An Antibody Fv Against the NEDD8-like Protein 1 of Dictyostelium

The target is ubiquitin-like protein NEDD8-like protein 1 from Dictyostelium, possibly only one domain of it.

Target sequence: MLVKVSIHGQEYDLEVQPTDKIQEIKSKINELNGTPVEQIHPYIAGHAMKDGTTISDYPQIVEGSKIQVRVILKSQSDNSEKSEKSGKSEKDCILM

Starting antibody Fv, heavy and light variable chains: VH: QVQLQESGPGLVKPSETLSLTCTVSGSSVSKYVWHWVRQPPGKGLEGLGVIFRLGNAQYNSALMSRVTISKDNSKSQVSLKMSSLTAADTAVYYCAREGSPNSMGVWGQGTTVTVSS VL: DIQMTQSPSSLSASLGDRVTISCSASQGISSYLNWYQQKPDGTVKLLIYYASRLHSGVPSRFSGSGSGTDYTLTISSLQPEDIATYYCQQVNSWPRTFGGGTKLEIK

Backbone model:
């Protein structure tokens, strides 16, 4: 199944299978330019695509669907000390 | 079917620059991710670097000042250059292509490089 | 850098034995782990990617499992052609790092 991923306003084609875990989708995105998988946060129609789930867990994903990718830098440890319980304190990247 | 073949000088002297070429058949070079990996005698595998689909590369931090990886789709080649060689750079050098994401699904046979004064 | 520790470093087993090889990461790697086989002649092949996915053409006696920091490669019934050194590799973080290898021999 061919989908589109949007990263920093640029679109790329991505071949995915319904059985692909979200972590495997992150690996396919890493192959484009080396963005570390831990920095990759994919969204479909504004909903976070969570690790441990599969493409088939998101019925909105069909041929030609657009997955928005947020890139969140891991090195924001200074900002995360007070709010380390979640990723909300990390420097947010604009959804794309 | 995809085949990878490394070629290079075999024997080089310390302080010189190593140039290796991976010749690719049965695959586009520009559409895939390519690795260089080495193995010193009696030791494990060590990744040297990766060149990604969009053309940028990332290198092993211990080596990044000495290593350059490039690819040339028109020549079906992936290349490694490593400067300032020492005896510690003696190894078998492999090129590999990713198949499944972030995994090296196709490997070359490897080429032996000996750095000796 | 994420350190990958393989155990044992070497192993002797009989034909038909069930063999397990362990790989431990210095921090969680979210199943971003591959297993490779290196034959005595130096030939390297991918066995398992994403911790548990069998690479195309790999015999079904090979399997991978684990999560977080701890991962296992299993050979359900050891065959003569499985004499090799086995390497894990994490691909969660840059740099991607290999384990030290496990050399498997037949008794």
């Amino acid at each position: 199944m061919l989908v589109k991923v949007s990263i920093h306003g640029q679109e790329y084609d991505l071949e995915v299978q319904p059985t692909d875990k979200i972590q495997e989708i992150k690996s396919k995105i890493n192959e484009l330019n080396g963005t570390p998988v831990e920095q990759i946060h994919p969204y479909i129609a504004g909903h976070a695509m969570k690790d441990g789930t599969t493409i088939s867990d998101y019925p909105q994903i069909v041929e030609g669907s657009k997955i928005q990718v947020r890139v969140i830098l891991k090195s924001q440890s200074d900002n995360s000390e007070k709010s380390e319980k979640s990723g909300k304190s990390e420097k947010d990247c604009i959804l794309m | 079917q995809v085949q990878l073949q490394e070629s290079g000088p075999g024997l080089v002297k310390p302080s010189e620059t190593l140039s290796l070429t991976c010749t690719v058949s049965g695959s586009s070079v520009s559409k895939y991710v390519w690795h260089w990996v080495r193995q010193p005698p009696g030791k494990g595998l060590e990744g040297l670097g990766v060149i990604f689909r969009l053309g940028n590369a990332q290198y092993n931090s211990a080596l990044m000042s000495r290593v350059t990886i490039s690819k040339d789709n028109s020549k079906s080649q992936v290349s490694l250059k490593m400067s300032s060689l020492t005896a510690a750079d003696t190894a078998v050098y492999y090129c590999a292509r990713e198949g499944s994401p972030n995994s090296m699904g196709v490997w070359g046979q490897g080429t032996t490089v000996t750095v000796s004064s | 850098d994420i350190q990958m520790t393989q155990s044992p470093s070497s192993l002797s087993a009989s034909l038909g034995d069930r063999v397990t090889i362990s790989c431990s990461a210095s921090q969680g790697i979210s199943s971003y782990l591959n297993w490779y086989q290196q034959k005595p002649d130096g030939t390297v092949k991918l066995l398992i990617y994403y911790a548990s996915r069998l690479h195309s053409g790999v015999p079904s006696r090979f399997s991978g499992s684990g999560s977080g920091t701890d991962y296992t490669l299993t050979i359900s019934s050891l065959q003569p052609e499985d004499i090799a050194t086995y390497y894990c590799q994490q691909v969660n973080s840059w740099p991607r790092t290999f384990g030290g290898g496990t050399k498997l021999e037949i008794k």

Every structure and every verdict on binding given here was computed by structure prediction; none was measured in a laboratory.

The first design carried one mutation, light-chain N92Y, in CDR-L3 (residues are counted sequentially along each chain). In the starting antibody, N92 made only marginal contact with the target's V37 and E38. N92Y was predicted to push binding upward. The new Y92 paired backbone to backbone with V37 and E38, and its side chain lay against E38. The pose shifted as well: heavy-chain Q58 now touched the target's G34, and the backbone of heavy-chain N102 bonded to E31, while heavy-chain P101 lost its contacts with S27 and K28. The likely reason is size, since Y offers far more surface than N at this edge of the target. N92Y was carried forward into the parent sequence.

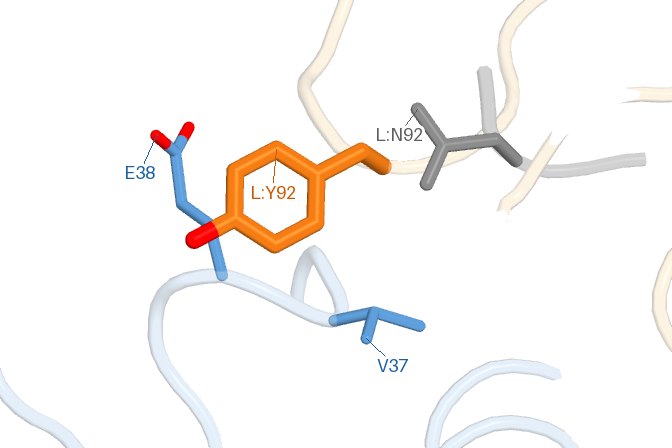
Close-up of light-chain N92Y, with the old side chain in gray, the new one in orange and target residues V37 and E38 in blue. Dashes in these pictures mark polar contacts in a single prediction; the description keeps to bonds found in a majority of the models.

The next design combined heavy-chain N102Q with light-chain Y32I and Y92V. In the parent sequence, N102 in CDR-H3 hydrogen-bonded to the target's S27 and N30 and, through its backbone, to E31. Y32 in CDR-L1 bonded to the backbone of Q23 and lay against Q23 and V37, and Y92 held V37 and E38. The binder carrying all three was predicted to underperform the parent sequence by a wide margin. Q102 kept only a contact with N30, I32 had no lasting contact, and V92 just grazed E38. Heavy-chain Q58 also let go of G34. I32 lacks both the ring and the hydroxyl of Y, which may explain its empty place, but the three mutations cannot be told apart. None was kept.

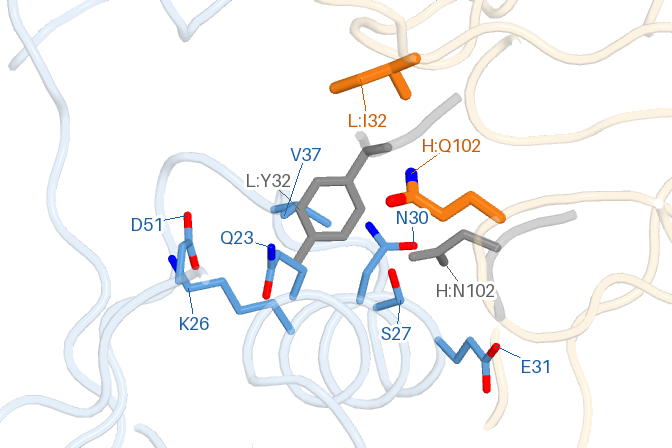
Close-up of heavy-chain N102Q and light-chain Y32I, with target residues Q23, S27, N30, E31 and V37 among those drawn.

Another design joined heavy-chain A57P and N102S with light-chain W94N. A57, in CDR-H2, had no lasting contact with the target; N102 had the bonds to S27, N30 and E31 already described; and W94, in CDR-L3, only brushed P36 and E38. In a word, the predicted effect on binding was neutral. S102 bonded to S27 and E31, and its backbone still bonded to E31. N94 hydrogen-bonded to the backbone of G34 and rested against P36, while heavy-chain Q58 lost its own bond to G34. P57 touched nothing. The gain at G34 from one chain and the loss from the other probably offset each other. The parent sequence stayed as it was.

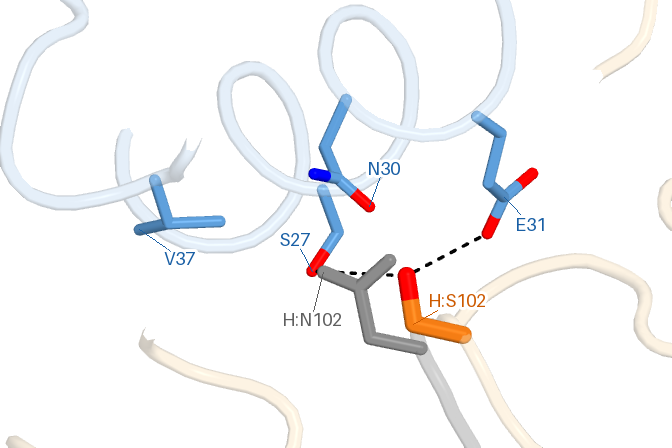
Close-up of heavy-chain N102S, with target residues S27, N30, E31 and V37 drawn.

The following design changed heavy-chain E98L and S100R, both in CDR-H3, and light-chain R53K in CDR-L2. E98 sat near the target's E31, a pairing of like charges, and S100 made a faint contact with the same residue. R53 formed a salt bridge with E24, though it also lay near the like-charged K21. Predicted binding affinity turned out far lower. K53 kept the salt bridge with E24, but L98 and R100 found no steady partner, and light-chain Y92 lost its backbone pairing with V37. R100 has the opposite charge to E31, yet no contact formed, so charge alone seems not to have been enough. Which mutation did the most harm is unresolved, and all three were dropped.

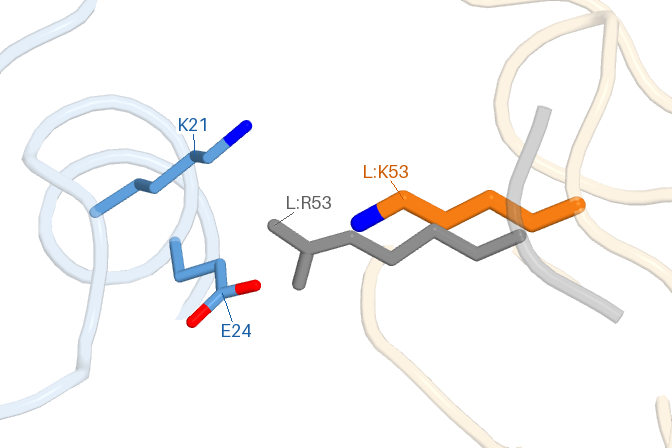
Close-up of light-chain R53K, with target residues K21 and E24 drawn.

Three light-chain mutations came next: Y50V in CDR-L2, and Y92K and R96S in CDR-L3. Y50 had rested on the target's Q23, Y92 had paired with V37 and E38, and R96 had hydrogen-bonded to N30. With the trio on the binder, predicted binding was down against the parent sequence. V50 moved its contact to E24, K92 touched E38 without the backbone pairing, and S96 reached nothing. Heavy-chain P101 regained S27 and K28, but heavy-chain N102 lost its hydrogen bonds to S27 and N30. S is much shorter than R, which probably accounts for the lost bond at position 96; the overall decline belongs to the group. The parent sequence was unchanged.

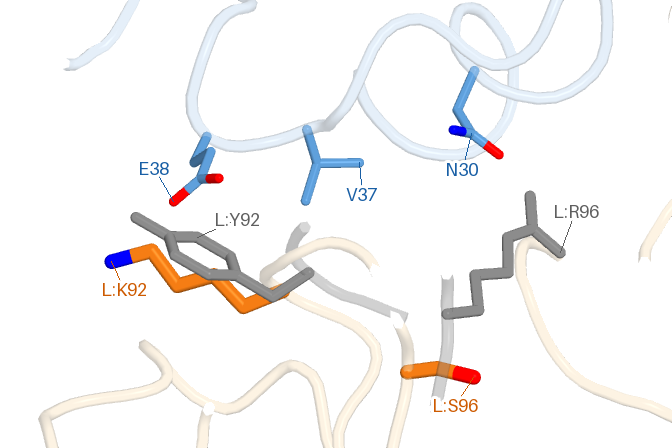
Close-up of light-chain Y92K and R96S, with target residues N30, V37 and E38 drawn.

The design after that carried heavy-chain V33N in CDR-H1, heavy-chain R53L in CDR-H2 and light-chain R96Y in CDR-L3. V33 lay against the target's E31. Heavy-chain R53 paired backbone to backbone with E31 and L32 and touched both, and R96 bonded to N30. Introducing the three together lowered the predicted affinity by a large amount. N33 gained a hydrogen bond to the backbone of E31, and Y96 preserved the one to N30. L53 still touched E31 and L32, but the backbone pairing was gone, as was heavy-chain F52's contact with E31. Losing that pairing probably cost more than the new bond returned, though the contacts cannot divide the blame. These mutations were set aside.

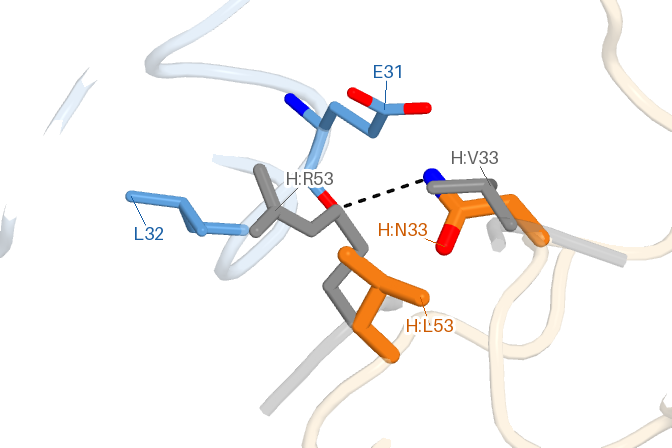
Close-up of heavy-chain R53L and V33N, with target residues E31 and L32 drawn.

Heavy-chain F52I and N102V were then paired with light-chain Y32W. F52, in CDR-H2, spread across the target's N30, E31, N33 and G34. N102 supplied hydrogen bonds to S27 and N30, and Y32 engaged Q23 and V37. This combination was predicted to push binding sharply downward. The model gave no trustworthy placement of the binder, so no new contacts can be read. One plausible factor is that V, unlike N, has no polar side-chain group with which to bond S27 and N30. The effects of I52 and W32 remain hidden within the combination, and the parent sequence was retained.

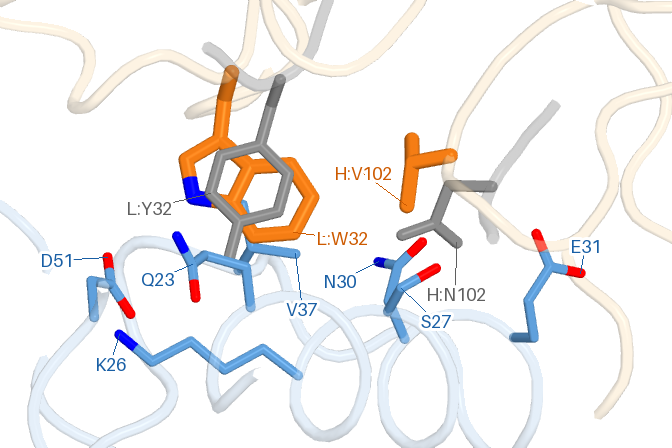
Close-up of light-chain Y32W and heavy-chain N102V, with target residues Q23, S27, N30, E31 and V37 among those drawn.

A further design held three heavy-chain mutations: N56A in CDR-H2, and E98Q and S100D in CDR-H3. N56 hydrogen-bonded to the backbone of the target's N33 and rested against that residue. E98 stood near E31, and S100 touched E31 only lightly. In the predictions, the binder with these changes fell far short of the parent sequence. A56 touched N33 and M96 but made no hydrogen bond. Q98 did bond to E31, whereas D100 had no steady contact and N102 lost its bond to N30. The side chain of A cannot hydrogen-bond, a likely part of the loss, but the other two changes prevent a firm assignment. The parent sequence carried on unaltered.

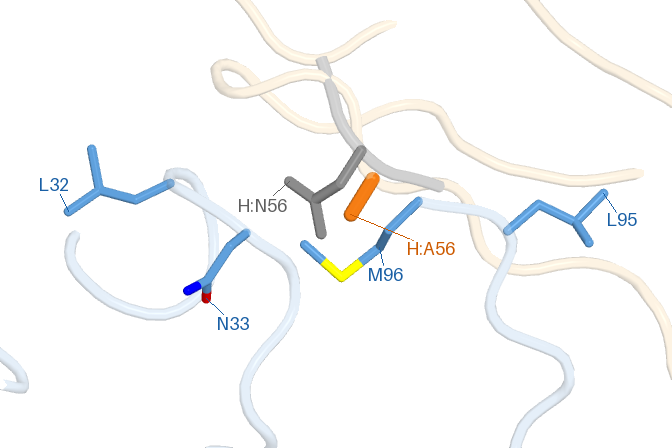
Close-up of heavy-chain N56A, with target residues L32, N33, L95 and M96 drawn.

Heavy-chain N102H was tested alone. The N it replaced, in CDR-H3, bonded to S27 and N30 through its side chain and to E31 through its backbone. Summed up in a word, the predicted result was worse, and by a large margin. H102 kept the hydrogen bonds to S27 and N30 and lay against both, but its backbone bond to E31 disappeared. Across the interface, light-chain Y92 lost its backbone pairing with V37 and E38. Since the side-chain bonds survived, the larger ring of H probably disturbed the fit around it. N102 stayed.

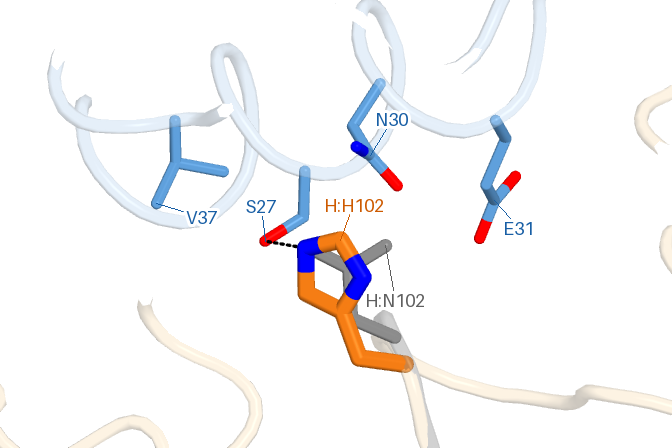
Close-up of heavy-chain N102H, with target residues S27, N30, E31 and V37 drawn.

The next design brought together heavy-chain A57L and N102Y and light-chain Y92D. A57 had no steady target contact, N102 held S27, N30 and E31, and Y92 held V37 and E38. The predicted affinity following these mutations was far lower. The computed complex was too uncertain to show where the new side chains went. D92 would bring a negative charge toward the target's E38, also negative, so repulsion may have contributed. That remains a guess, because neither L57 nor Y102 was examined separately. Nothing was carried forward.

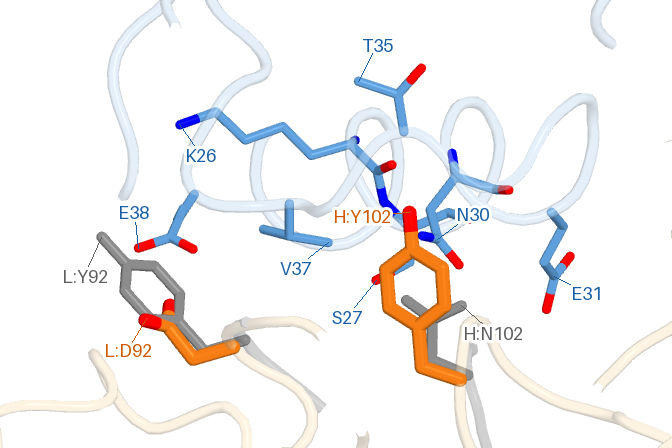
Close-up of heavy-chain N102Y and light-chain Y92D, laid onto the earlier design's pose, with target residues S27, N30, E31, V37 and E38 among those drawn.

Heavy-chain E98D stood by itself in the following design. E98, in CDR-H3, lay close to the target's E31, which carries the same negative charge. With E98D on the binder, predicted binding was down against the parent sequence. D98 remained near E31, so the like-charge pairing persisted. Elsewhere, heavy-chain Q58 lost its hydrogen bond to the backbone of G34, and light-chain Y92 touched V37 but no longer paired with its backbone. The charge had not changed, so the shorter side chain is the likelier source of these small rearrangements. E98 was kept at this stage.

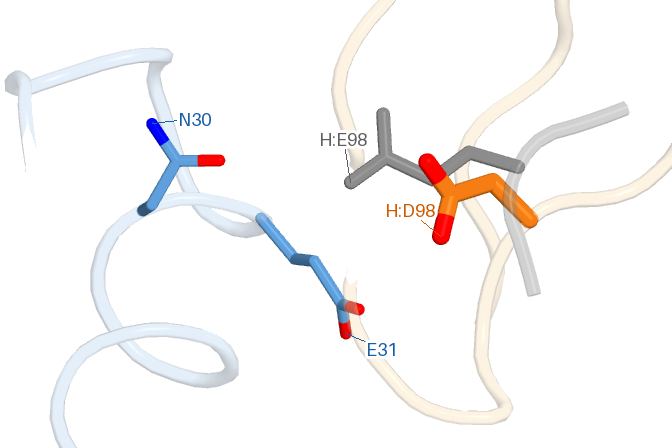
Close-up of heavy-chain E98D, with target residues N30 and E31 drawn.

Light-chain Y92A was also examined alone. Y92 paired with the backbones of V37 and E38 and lay against E38. Introducing A here lowered the predicted affinity greatly. A92 scarcely met V37 and E38, the pose moved, and heavy-chain N102 lost its backbone bond to E31. A is probably too small to cover this part of the target. Y92 remained in the parent sequence.

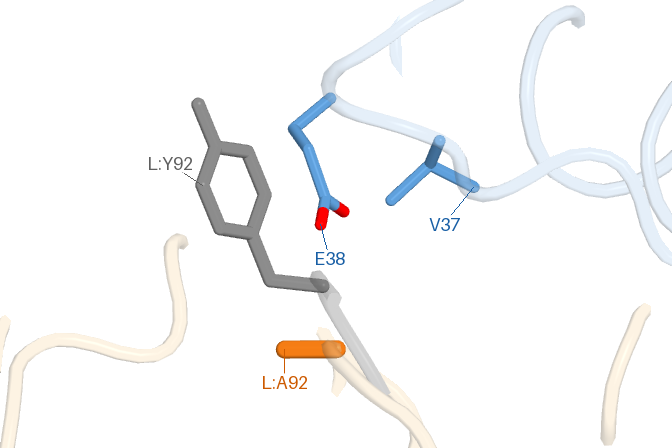
Close-up of light-chain Y92A, with target residues V37 and E38 drawn.

The design that followed combined heavy-chain P101L in CDR-H3 with light-chain Y32W in CDR-L1 and W94N in CDR-L3. P101 had only slight contact with the target's S27 and E31. Y32 bonded to the backbone of Q23 and lay against Q23 and V37, while W94 brushed P36 and E38. Together they were predicted to push binding upward. L101 settled against E24, and W32 covered Q23, S27 and V37, though without the former hydrogen bond. N94 bonded to the backbone of G34 and rested on P36. The broader aromatic surface of W32 probably helped, but the gain belongs to the set. All three were carried forward.

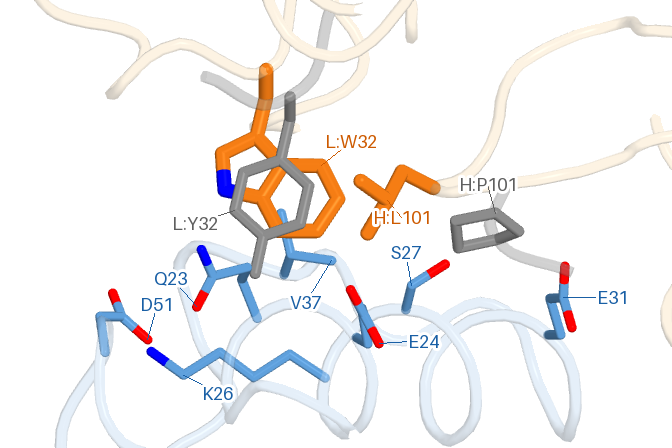
Close-up of light-chain Y32W and heavy-chain P101L, with target residues Q23, E24, S27, E31 and V37 among those drawn.

Heavy-chain V33N then appeared alone, on the updated parent sequence. V33, in CDR-H1, rested against the target's E31. The binder carrying N33 was predicted to underperform the parent sequence by a wide margin. N33 hydrogen-bonded to the backbone of E31 and still touched that residue. However, heavy-chain F52 and R53 both lost their contacts with E31, and R53 lost its backbone pairing there too. A polar side chain seems poorly suited to this spot, whatever bond it gains. V33 stayed.

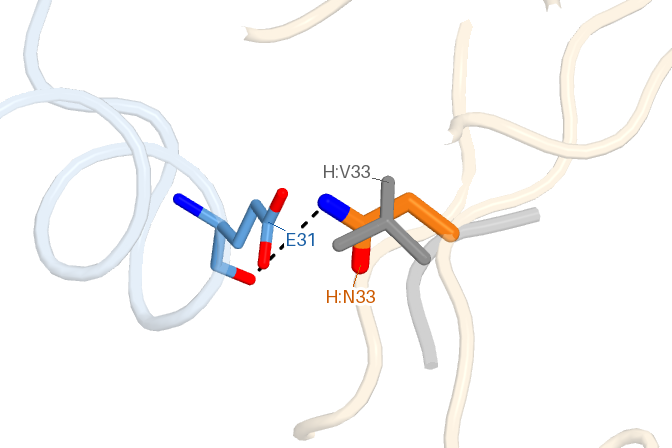
Close-up of heavy-chain V33N, with target residue E31 drawn.

Next came three heavy-chain mutations: V33A in CDR-H1, and E98D and N102S in CDR-H3. V33 lay against E31, and E98 sat near it with like charge. N102 bonded to S27 and N30 through its side chain and to S27 through its backbone. In a word, the trio was predicted to be better. A33 formed a backbone hydrogen bond to E31 and kept its contact there. D98 still faced E31, and S102 made only light contact with S27 and N30. Heavy-chain F52 gained N30, and R53 gained backbone pairing with L32. The smaller A33 may have eased the approach to E31, but no single mutation can claim the gain. All three entered the parent sequence.

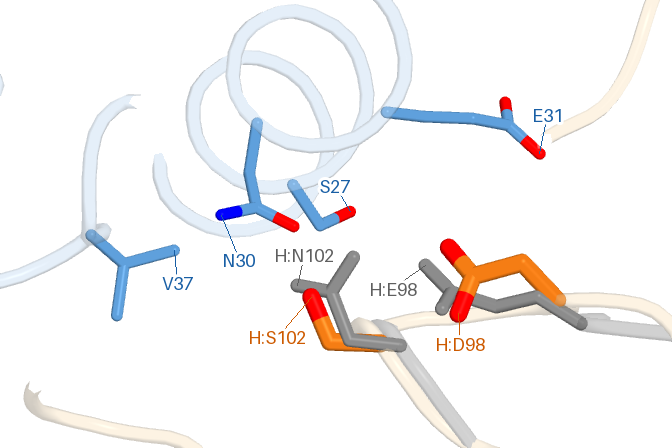
Close-up of heavy-chain N102S and E98D, with target residues S27, N30, E31 and V37 drawn.

Another design carried heavy-chain Y32W in CDR-H1 and light-chain S93T and N94S in CDR-L3. Heavy-chain Y32 grazed E31, S93 hydrogen-bonded to E38, and N94 bonded to the backbone of G34 while resting on P36. Predicted affinity was about unchanged. W32 grazed E31 as before, T93 touched E38 without the hydrogen bond, and S94 turned to the target's I94. The backbone bond from heavy-chain A33 to E31 was also lost. The contacts do not explain why binding held level despite these losses. The mutations were not adopted.

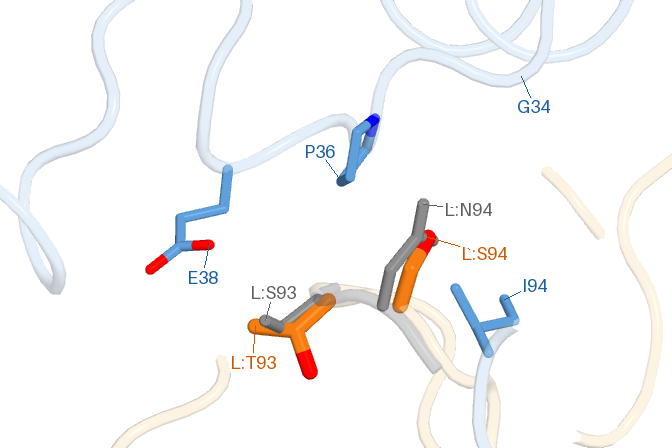
Close-up of light-chain N94S and S93T, with target residues G34, P36, E38 and I94 drawn.

Light-chain Y92I was tried alone on the same parent sequence. Y92 paired backbone to backbone with E38 and lay against it. With I92, predicted binding was flat against the parent sequence. I92 kept the backbone pairing and touched both V37 and E38, while heavy-chain Q58 and Y59 gained contact with the target's I94. I is bulky and hydrophobic, which was probably enough to stand in for the aromatic ring. Y92 was retained.

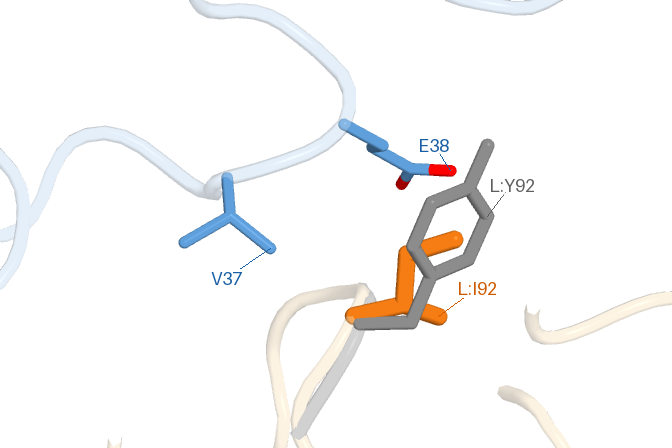
Close-up of light-chain Y92I, with target residues V37 and E38 drawn.

The best design overall was therefore the one that added V33A, E98D and N102S on the heavy chain. With the mutations kept earlier, it differed from the starting antibody by heavy-chain V33A, E98D, P101L and N102S and light-chain Y32W, N92Y and W94N. It was predicted to bind far better than the start.

Best design, heavy and light variable chains: VH: QVQLQESGPGLVKPSETLSLTCTVSGSSVSKYAWHWVRQPPGKGLEGLGVIFRLGNAQYNSALMSRVTISKDNSKSQVSLKMSSLTAADTAVYYCARDGSLSSMGVWGQGTTVTVSS VL: DIQMTQSPSSLSASLGDRVTISCSASQGISSWLNWYQQKPDGTVKLLIYYASRLHSGVPSRFSGSGSGTDYTLTISSLQPEDIATYYCQQVYSNPRTFGGGTKLEIK

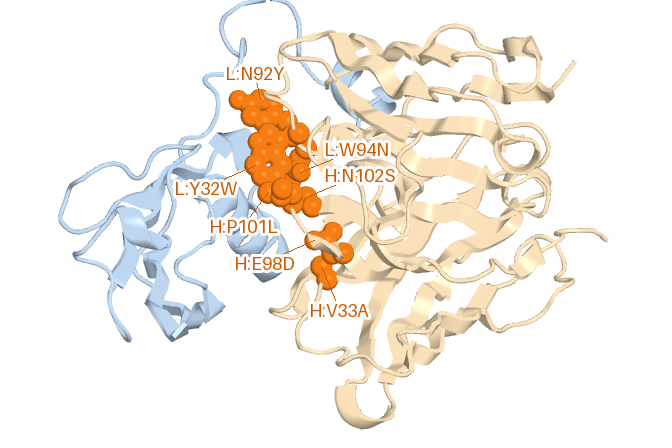
The whole final complex, with the target in pale blue, the binder in pale orange and the side chains that differ from the start shown as orange spheres.

For this target, the predictions favored a binder that held the stretch from Q23 to E38 with both chains. Light-chain position 92 needed bulk against V37 and E38: Y and I served equally well, and A was far too small. Heavy-chain position 33 called for a small nonpolar residue beside E31; N was harmful there, while A did well within a combination. Heavy-chain position 102 suited N or S, both small and polar, and H was clearly unfavorable. W at light-chain position 32, L at heavy-chain position 101 and N at light-chain position 94 arrived together in a better design, so their separate worth is unknown. At heavy-chain position 98, D was worse alone but acceptable in the best combination, which suggests that its effect depends on its neighbors. Heavy-chain F52, R53 and N56 and light-chain Y50, R53 and R96 are best left alone, since every design that altered them was predicted to be worse, though always with other mutations present. Above all, a new hydrogen bond was no guarantee of improvement when it cost contacts around E31.